Nanobody design against a LuxR family transcriptional regulator

The target is a LuxR family transcriptional regulatory protein from Nitrobacteraceae, or possibly one domain of it.

Target sequence: MNVQNHALTDRQQAVCDLLIQGLSNKEISERLGISHRTVEAHRVAVFRKYGVRNVVELVRILLSTKGEVHG

Starting nanobody, numbered sequentially along the chain: QVQLVETGGGLVQPGGSLRLSCTASGFTIDVGKMHWVRQAPGKGLEWLSSISSGLGYPSYADSVKGRFTISRDNAKNTLYLQMNSLQPDDTAVYFCARADLGSDSDALAYWGQGTQVTVSS

Computed backbone of the complex, before any changes:
Amino acid sequence: MNVQNHALTDRQQAVCDLLIQGLSNKEISERLGISHRTVEAHRVAVFRKYGVRNVVELVRILLSTKGEVHG
Amino acid sequence: QVQLVETGGGLVQPGGSLRLSCTASGFTIDVGKMHWVRQAPGKGLEWLSSISSGLGYPSYADSVKGRFTISRDNAKNTLYLQMNSLQPDDTAVYFCARADLGSDSDALAYWGQGTQVTVSS
């Protein structure tokens, strides 16, 4: 069935993208022009959607998903 | 400073194909989602497709699923829409768009000027 791991909002997706590029919360905050608190809220939402606890796990799951070439 | 520019529109016969391009400046398309939206004559905006930046997961409206393919080239900072099996009711102005990633809204805030696609015999 359809797993909605990529159903992030546009801003959650942006935080996800910057996290996997290795940016810190401060760098993400500056890059997007949003508060550290907002970055943390988006991080929590991203981690929850992918069922992971940290960026290392997030990267692993996303790289595994990319390698499977499917919807 | 953010700018989106669509190209590739034109006149095509029913059953034909076109590939639209959207070149971004002032931001990179590898962050957030990018969207294609169209507006037929006298009609409202119709969302067509989006692609997430990092992993390339596309989404499509039912009306174009199987005929249109969204893609991107991060090195050229360019979003694409491959449109196949075009029919007269695909005639519209096609826009690329994205949200203002610094706002609290998911509304599409940045739009290109649009490119006209006309499907007619």

Every statement about binding here rests on a predicted interface, with structures and outcomes alike computed rather than measured.

Asp30Gln+Ala99Lys, in CDR1 and CDR3, is a poorer predicted binder than the starting nanobody, which remains the parent sequence. The substitutions remove a negative charge and add a positive one, but neither design can be placed reliably on the target, so contacts cannot explain the loss.

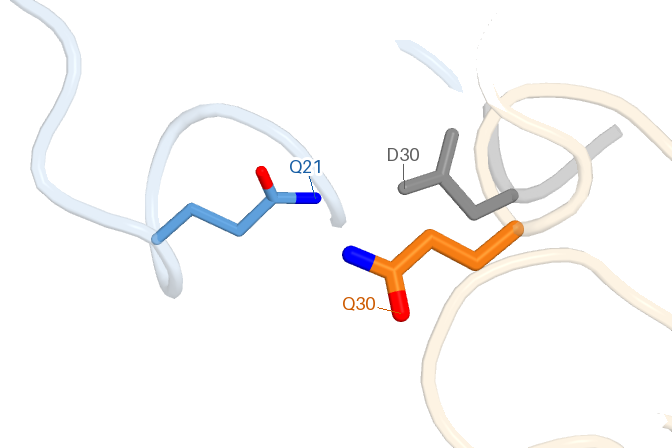
Asp30Gln beside target Gln21, with the old side chain in gray, the new one in orange and the target in blue. These views use one predicted model apiece and draw its polar contacts as dashes; the text counts only contacts that most of the models share.

With Gly32Gln+Ser103Tyr, predicted binding is weaker. Small residues in CDR1 and CDR3 give way to larger ones, but again there is no dependable model of the complex to show why that hurts.

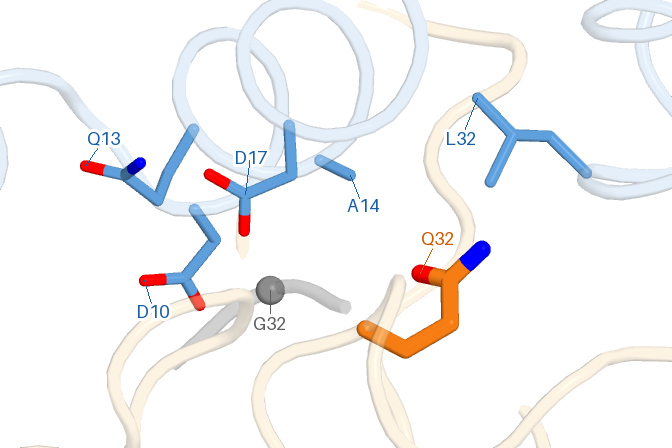
Gly32Gln with target Asp10, Gln13, Ala14, Asp17 and Leu32.

Lys33Arg+Asp106Gly is predicted to bind more tightly and becomes the parent sequence. The nanobody now takes up a defined position. Arg33 in CDR1 forms a salt bridge with target Asp10, hydrogen-bonds to Gln13 and the Leu8 backbone, and lies against Asp10 and Gln13. Its broad guanidinium group is well suited to serving several acceptors at once. Gly106 in CDR3 makes no lasting contact, though removing an acid could also help, so the gain belongs to the pair.

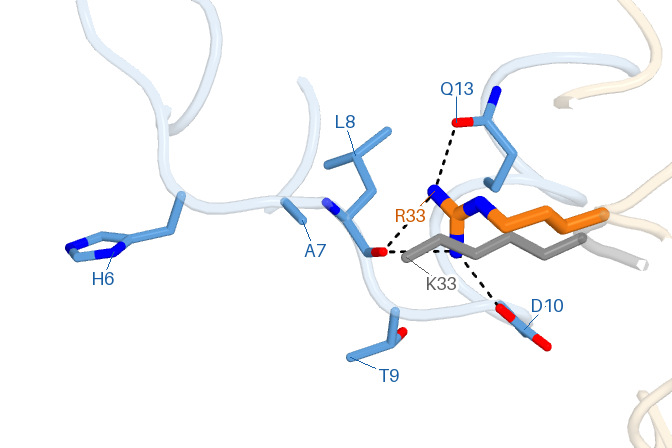
Lys33Arg with target His6 through Asp10, and Gln13.

Thr28Tyr+Leu108Lys is a much poorer predicted binder. In the parent sequence, Thr28 in CDR1 hydrogen-bonds to target Arg31, and Leu108 in CDR3 grazes target Asp10. The variant has no reliable placement. Tyrosine may be too long to keep the threonine's bond, but the lysine could equally be responsible.

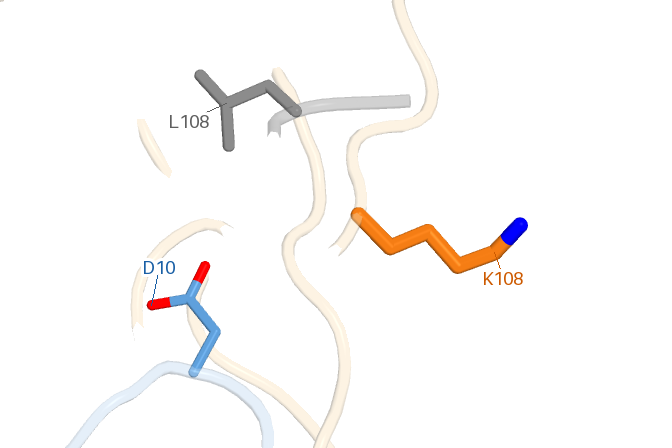
Leu108Lys near target Asp10, with the variant overlaid on the parent sequence's pose.

Arg33Lys+Gly102Ala leaves predicted binding about the same and is not kept. Lys33 retains the bond to the target's Leu8 backbone and the packing against Asp10 and Gln13, but loses the salt bridge and the bond to Gln13. In CDR3, Ala102 only brushes the target, as glycine does, while Leu101 gains packing against target Arg11. Either lysine is an adequate replacement, or the CDR3 change offsets its cost.

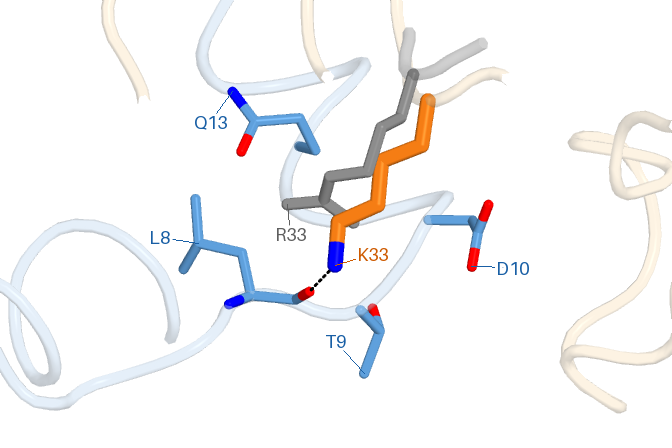
Arg33Lys with target Leu8, Thr9, Asp10 and Gln13.

Asp30Leu+Val31Trp, both in CDR1, is predicted to bind far more weakly and has no settled pose. Asp30 in the parent sequence only skims target Asp17, Gln21 and Arg31, whereas Val31 rests against Ala14 and Leu18 on a target helix. That small nonpolar patch plausibly has no room for an indole ring.

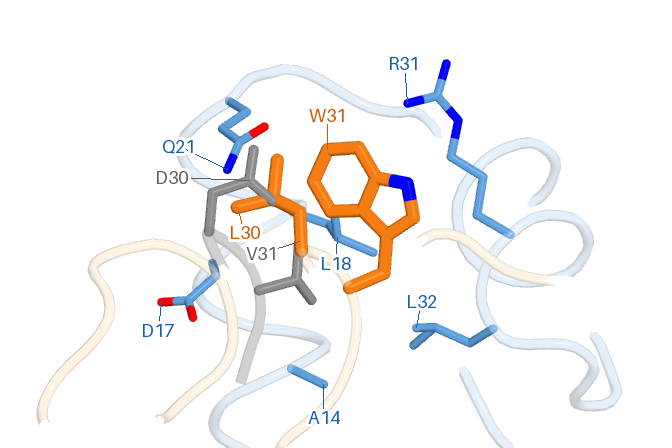
Asp30Leu+Val31Trp with target Ala14, Asp17, Leu18, Gln21 and Arg31.

Arg33Ile+Gly54Ile gives weaker predicted binding, and its position on the target is uncertain. Gly54 in CDR2 has no steady contact to lose. The likelier cause is at binder position 33, where a short, branched hydrocarbon cannot reproduce arginine's polar bonds to target Leu8, Asp10 and Gln13.

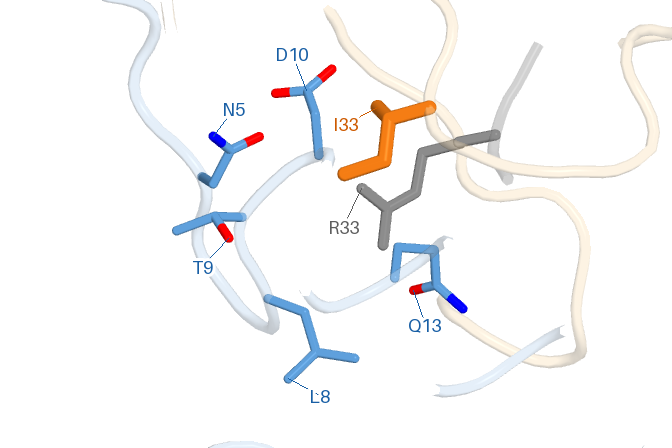
Arg33Ile with target Asn5, Leu8, Thr9, Asp10 and Gln13.

For Val31Met+Leu55Lys, predicted binding is much weaker, with no trustworthy pose. Leu55 in CDR2 normally sits against target Ile20 and Leu62, a hydrophobic surface that probably takes a charge poorly. Methionine keeps binder position 31 nonpolar but is longer and more flexible than valine, so both changes may contribute.

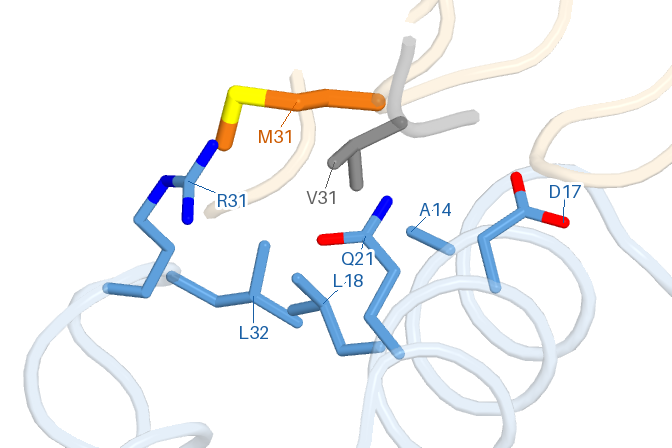
Val31Met overlaid on the parent sequence's pose, with target Ala14, Asp17, Leu18 and their neighbours.

Val31Ile+Ser53Arg is a far poorer predicted binder and cannot be placed with confidence. Ser53 in CDR2 hydrogen-bonds to target Asp17 in the parent sequence. Arginine complements that acid in charge, but may not fit where a serine already reaches it. Even the extra carbon of Ile31 could crowd target Ala14 and Leu18.

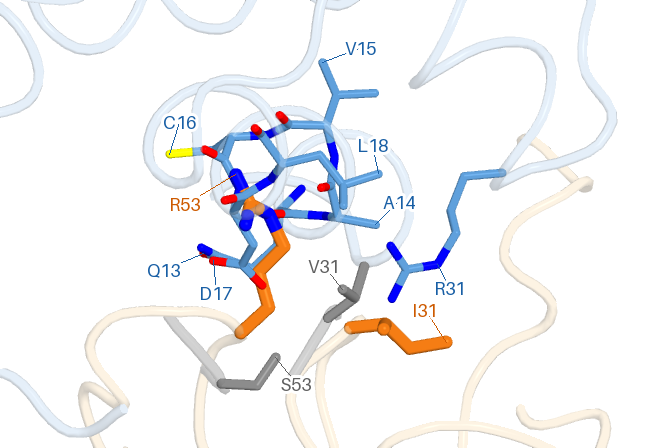
Val31Ile+Ser53Arg overlaid on the parent sequence's pose, with target Gln13 through Leu18, and Arg31.

Val31Leu+Arg33Ser is also predicted to bind much more weakly, without a defined binding mode. Serine is probably too short to span target Leu8, Asp10 and Gln13, and leucine changes the shape presented to Ala14 and Leu18. These larger residues at binder position 31 all fare badly, though always alongside another substitution.

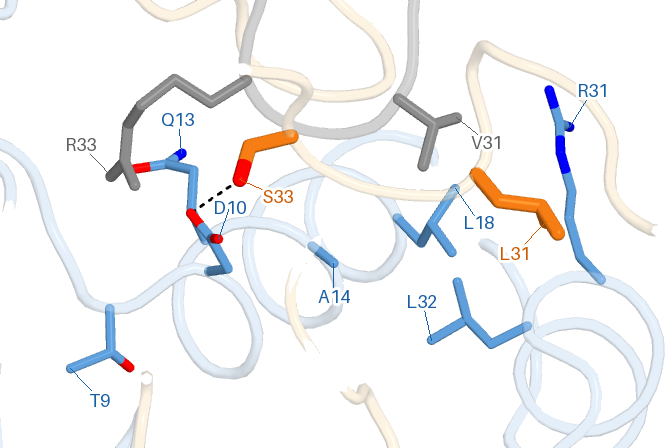
Val31Leu+Arg33Ser with target Asp10, Gln13, Ala14, Leu18 and their neighbours.

Arg33Tyr+Leu55Val makes predicted binding far weaker and leaves the pose unresolved. Tyrosine can donate a hydrogen bond but has no positive charge for target Asp10. Valine, shorter than leucine, may fall short of target Ile20 and Leu62.

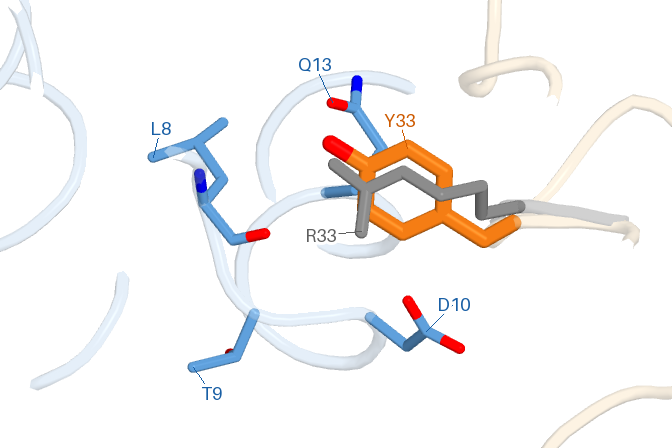
Arg33Tyr overlaid on the parent sequence's pose, with target Leu8, Thr9, Asp10 and Gln13.

Asp30His+Leu101Lys yields a much poorer predicted binder with no dependable placement. In the parent sequence, Leu101 lies against target Asp10, Ala14 and Leu32, and its backbone hydrogen-bonds to Arg11. Lysine would bring a charge onto a partly nonpolar surface beside that arginine. This seems more damaging than altering the glancing contacts of binder Asp30.

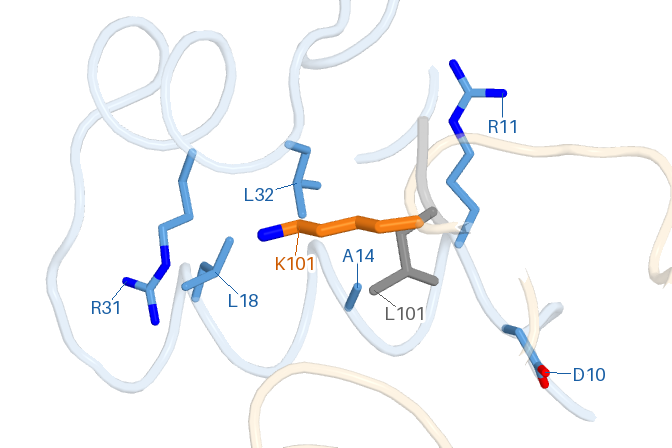
Leu101Lys overlaid on the parent sequence's pose, with target residues including Asp10, Arg11, Ala14 and Leu32.

With Ser52Thr+Tyr57Phe, predicted binding is stronger, and both CDR2 substitutions pass into the parent sequence. Thr52 meets target Gln13 just as serine does. Tyr57 hydrogen-bonds to the backbone of target Thr65, whereas Phe57 lays its ring against Leu62, Thr65 and Lys66, suggesting that this helix rewards packing more than a polar bond. Elsewhere, binder Val31 gains contact with target Asp17 and the Leu55 backbone bonds to target Lys66, while binder Ser53 loses its bond to Asp17.

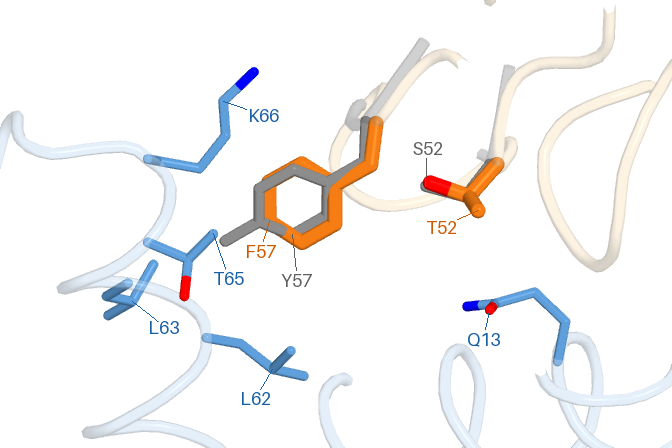
Ser52Thr+Tyr57Phe with target Gln13, Leu62, Leu63, Thr65 and Lys66.

Leu101Phe+Asp104Leu, both in CDR3, is predicted to bind far more weakly than the new parent sequence, and no clear pose emerges. Leucine cannot keep the salt bridge between Asp104 and target Arg11. A rigid ring at binder position 101 may also fit poorly against target Asp10 and Ala14, or disturb the backbone bond to Arg11.

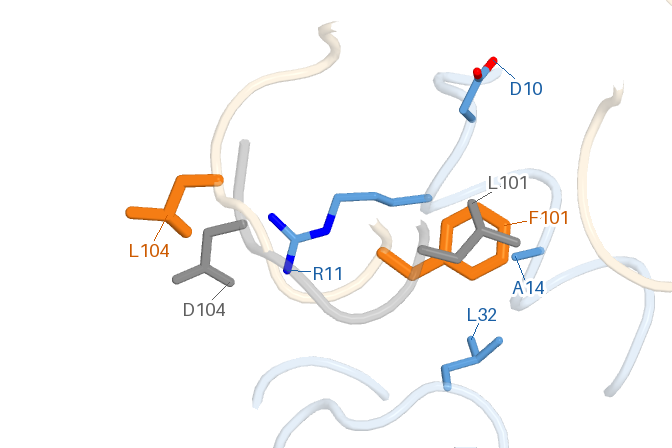
Leu101Phe+Asp104Leu with target Asp10, Arg11, Ala14 and Leu32.

Ala99Lys+Asp104Gln is a much poorer predicted binder, again with uncertain placement. Glutamine stays polar but gives up the charge that pairs with target Arg11. Binder Ala99 sits directly against target Asp10, where lysine may be too large despite its favorable charge. Both variants carrying Ala99Lys do worse, although neither isolates it.

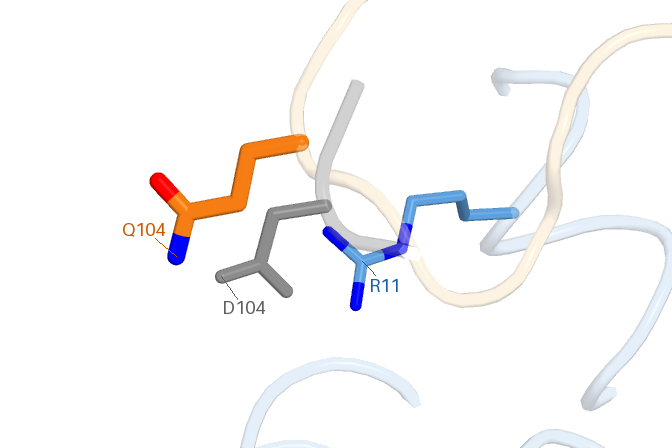
Asp104Gln with target Arg11.

Thr28Pro+Phe57Tyr weakens predicted binding. Pro28 loses the threonine's light touch on target Arg31. The restored Tyr57 hydrogen-bonds to the backbone of target Leu62, in place of the ring's packing against Leu62, Thr65 and Lys66. This supports a preference for phenylalanine, though the proline may share the blame.

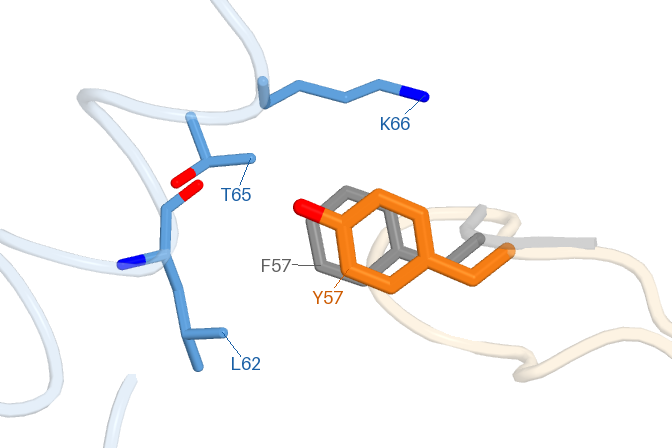
Phe57Tyr with target Leu62, Thr65 and Lys66.

Ser53Gly+Leu55Phe is predicted to bind much more tightly and becomes the parent sequence. Where Ser53 only grazes target Asp17, Gly53 hydrogen-bonds to it through the backbone, perhaps because losing the side chain lets the loop approach. Phe55 keeps leucine's contacts with target Ile20, Leu62 and Leu63 and its backbone bond to Lys66, and adds packing against Lys66. The larger ring probably covers this hydrophobic patch more fully. The pair gains despite losing a salt bridge from binder Asp30 to target Arg31 and the contact of binder Val31 with Asp17.

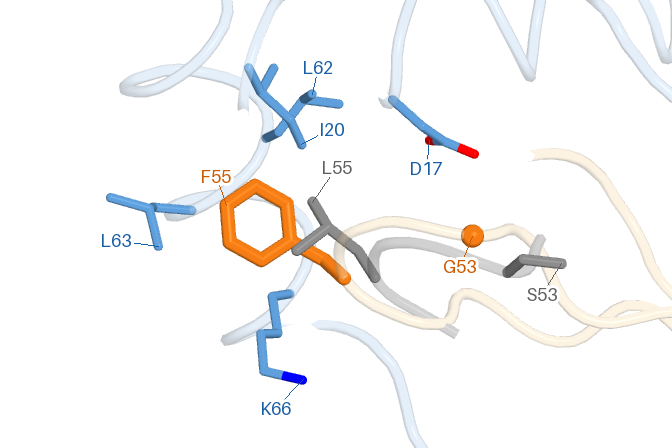
Ser53Gly+Leu55Phe with target Asp17, Ile20, Leu62, Leu63 and Lys66.

After Gly54Thr+Gly106Asp, predicted binding is essentially unchanged, and the parent sequence stays. Both glycines are marginal contacts. Thr54 hydrogen-bonds to target Asp17 and Gln21 and rests against Asp17 and Ile20, Asp106 meets target Thr9, and the backbone of binder Asp30 bonds to Gln21. However, Gly53 loses its bond to Asp17, so the new contacts may partly be an exchange. The result also suggests that an acid at binder position 106 is tolerable in this setting.

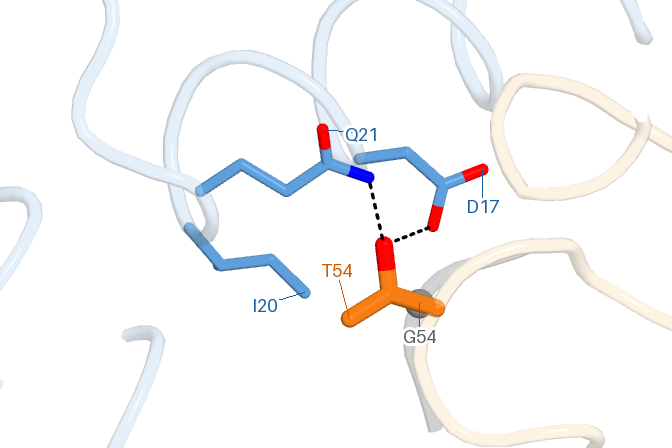
Gly54Thr with target Asp17, Ile20 and Gln21.

The best design overall carries Lys33Arg+Ser52Thr+Ser53Gly+Leu55Phe+Tyr57Phe+Asp106Gly. It is a far better predicted binder than the starting nanobody, and its interface is modelled with moderate confidence.

Final sequence: QVQLVETGGGLVQPGGSLRLSCTASGFTIDVGRMHWVRQAPGKGLEWLSSITGGFGFPSYADSVKGRFTISRDNAKNTLYLQMNSLQPDDTAVYFCARADLGSDSGALAYWGQGTQVTVSS

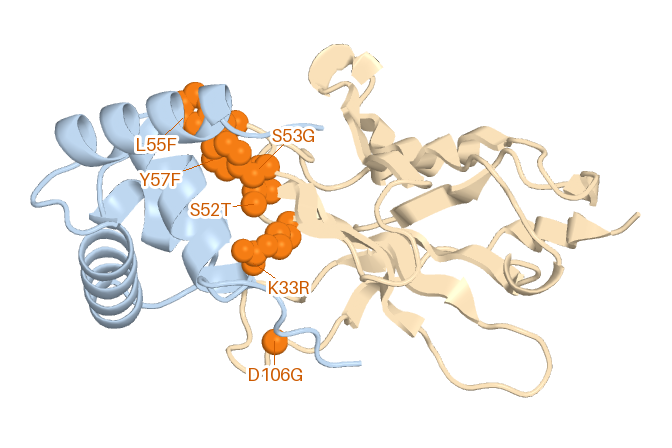
The whole final complex, with the target in pale blue, the binder in pale orange and side chains that differ from the start as orange spheres.

The predictions favor a binder that covers the target's hydrophobic patches while satisfying the acids Asp10 and Asp17. Since substitutions come in pairs, preferences at single positions are inferences. In CDR2, the favored residues are phenylalanine at 55, against target Ile20, Leu62, Leu63 and Lys66, and phenylalanine at 57, against target Thr65 and Lys66. They go with Thr52 against target Gln13 and with glycine at 53, whose backbone joins that of binder Gly32 in bonding to target Asp17.

Binder position 33 calls for a long, positive side chain facing target Leu8, Asp10 and Gln13. Arginine makes the fuller network, though lysine may serve. The predictions also favor keeping modest nonpolar residues nearby: Val31 against target Ala14 and Leu18, Ala99 against target Asp10, and Leu101 against target Asp10, Ala14 and Leu32. Binder Asp104 is worth retaining, although its salt bridge to target Arg11 is not among the final contacts, where the Ser103 backbone bonds to that arginine. Around this core, binder Thr28 and Asp30 hydrogen-bond to target Arg31 and Gln21, respectively. Binder His35 and Ser50 bond to target Asp10 and His6, and framework Val37, Leu45 and Trp47 meet the target's N-terminus, but these remain untested.

The predictions disfavor extra bulk at binder position 31, an uncharged residue at 33, arginine at 53, lysine at 55, 99 or 101, and loss of the acid at 104. A complementary charge or an added hydrogen bond does not by itself ensure stronger predicted binding, and appears useful only where the side chain fits without displacing the contacts already there.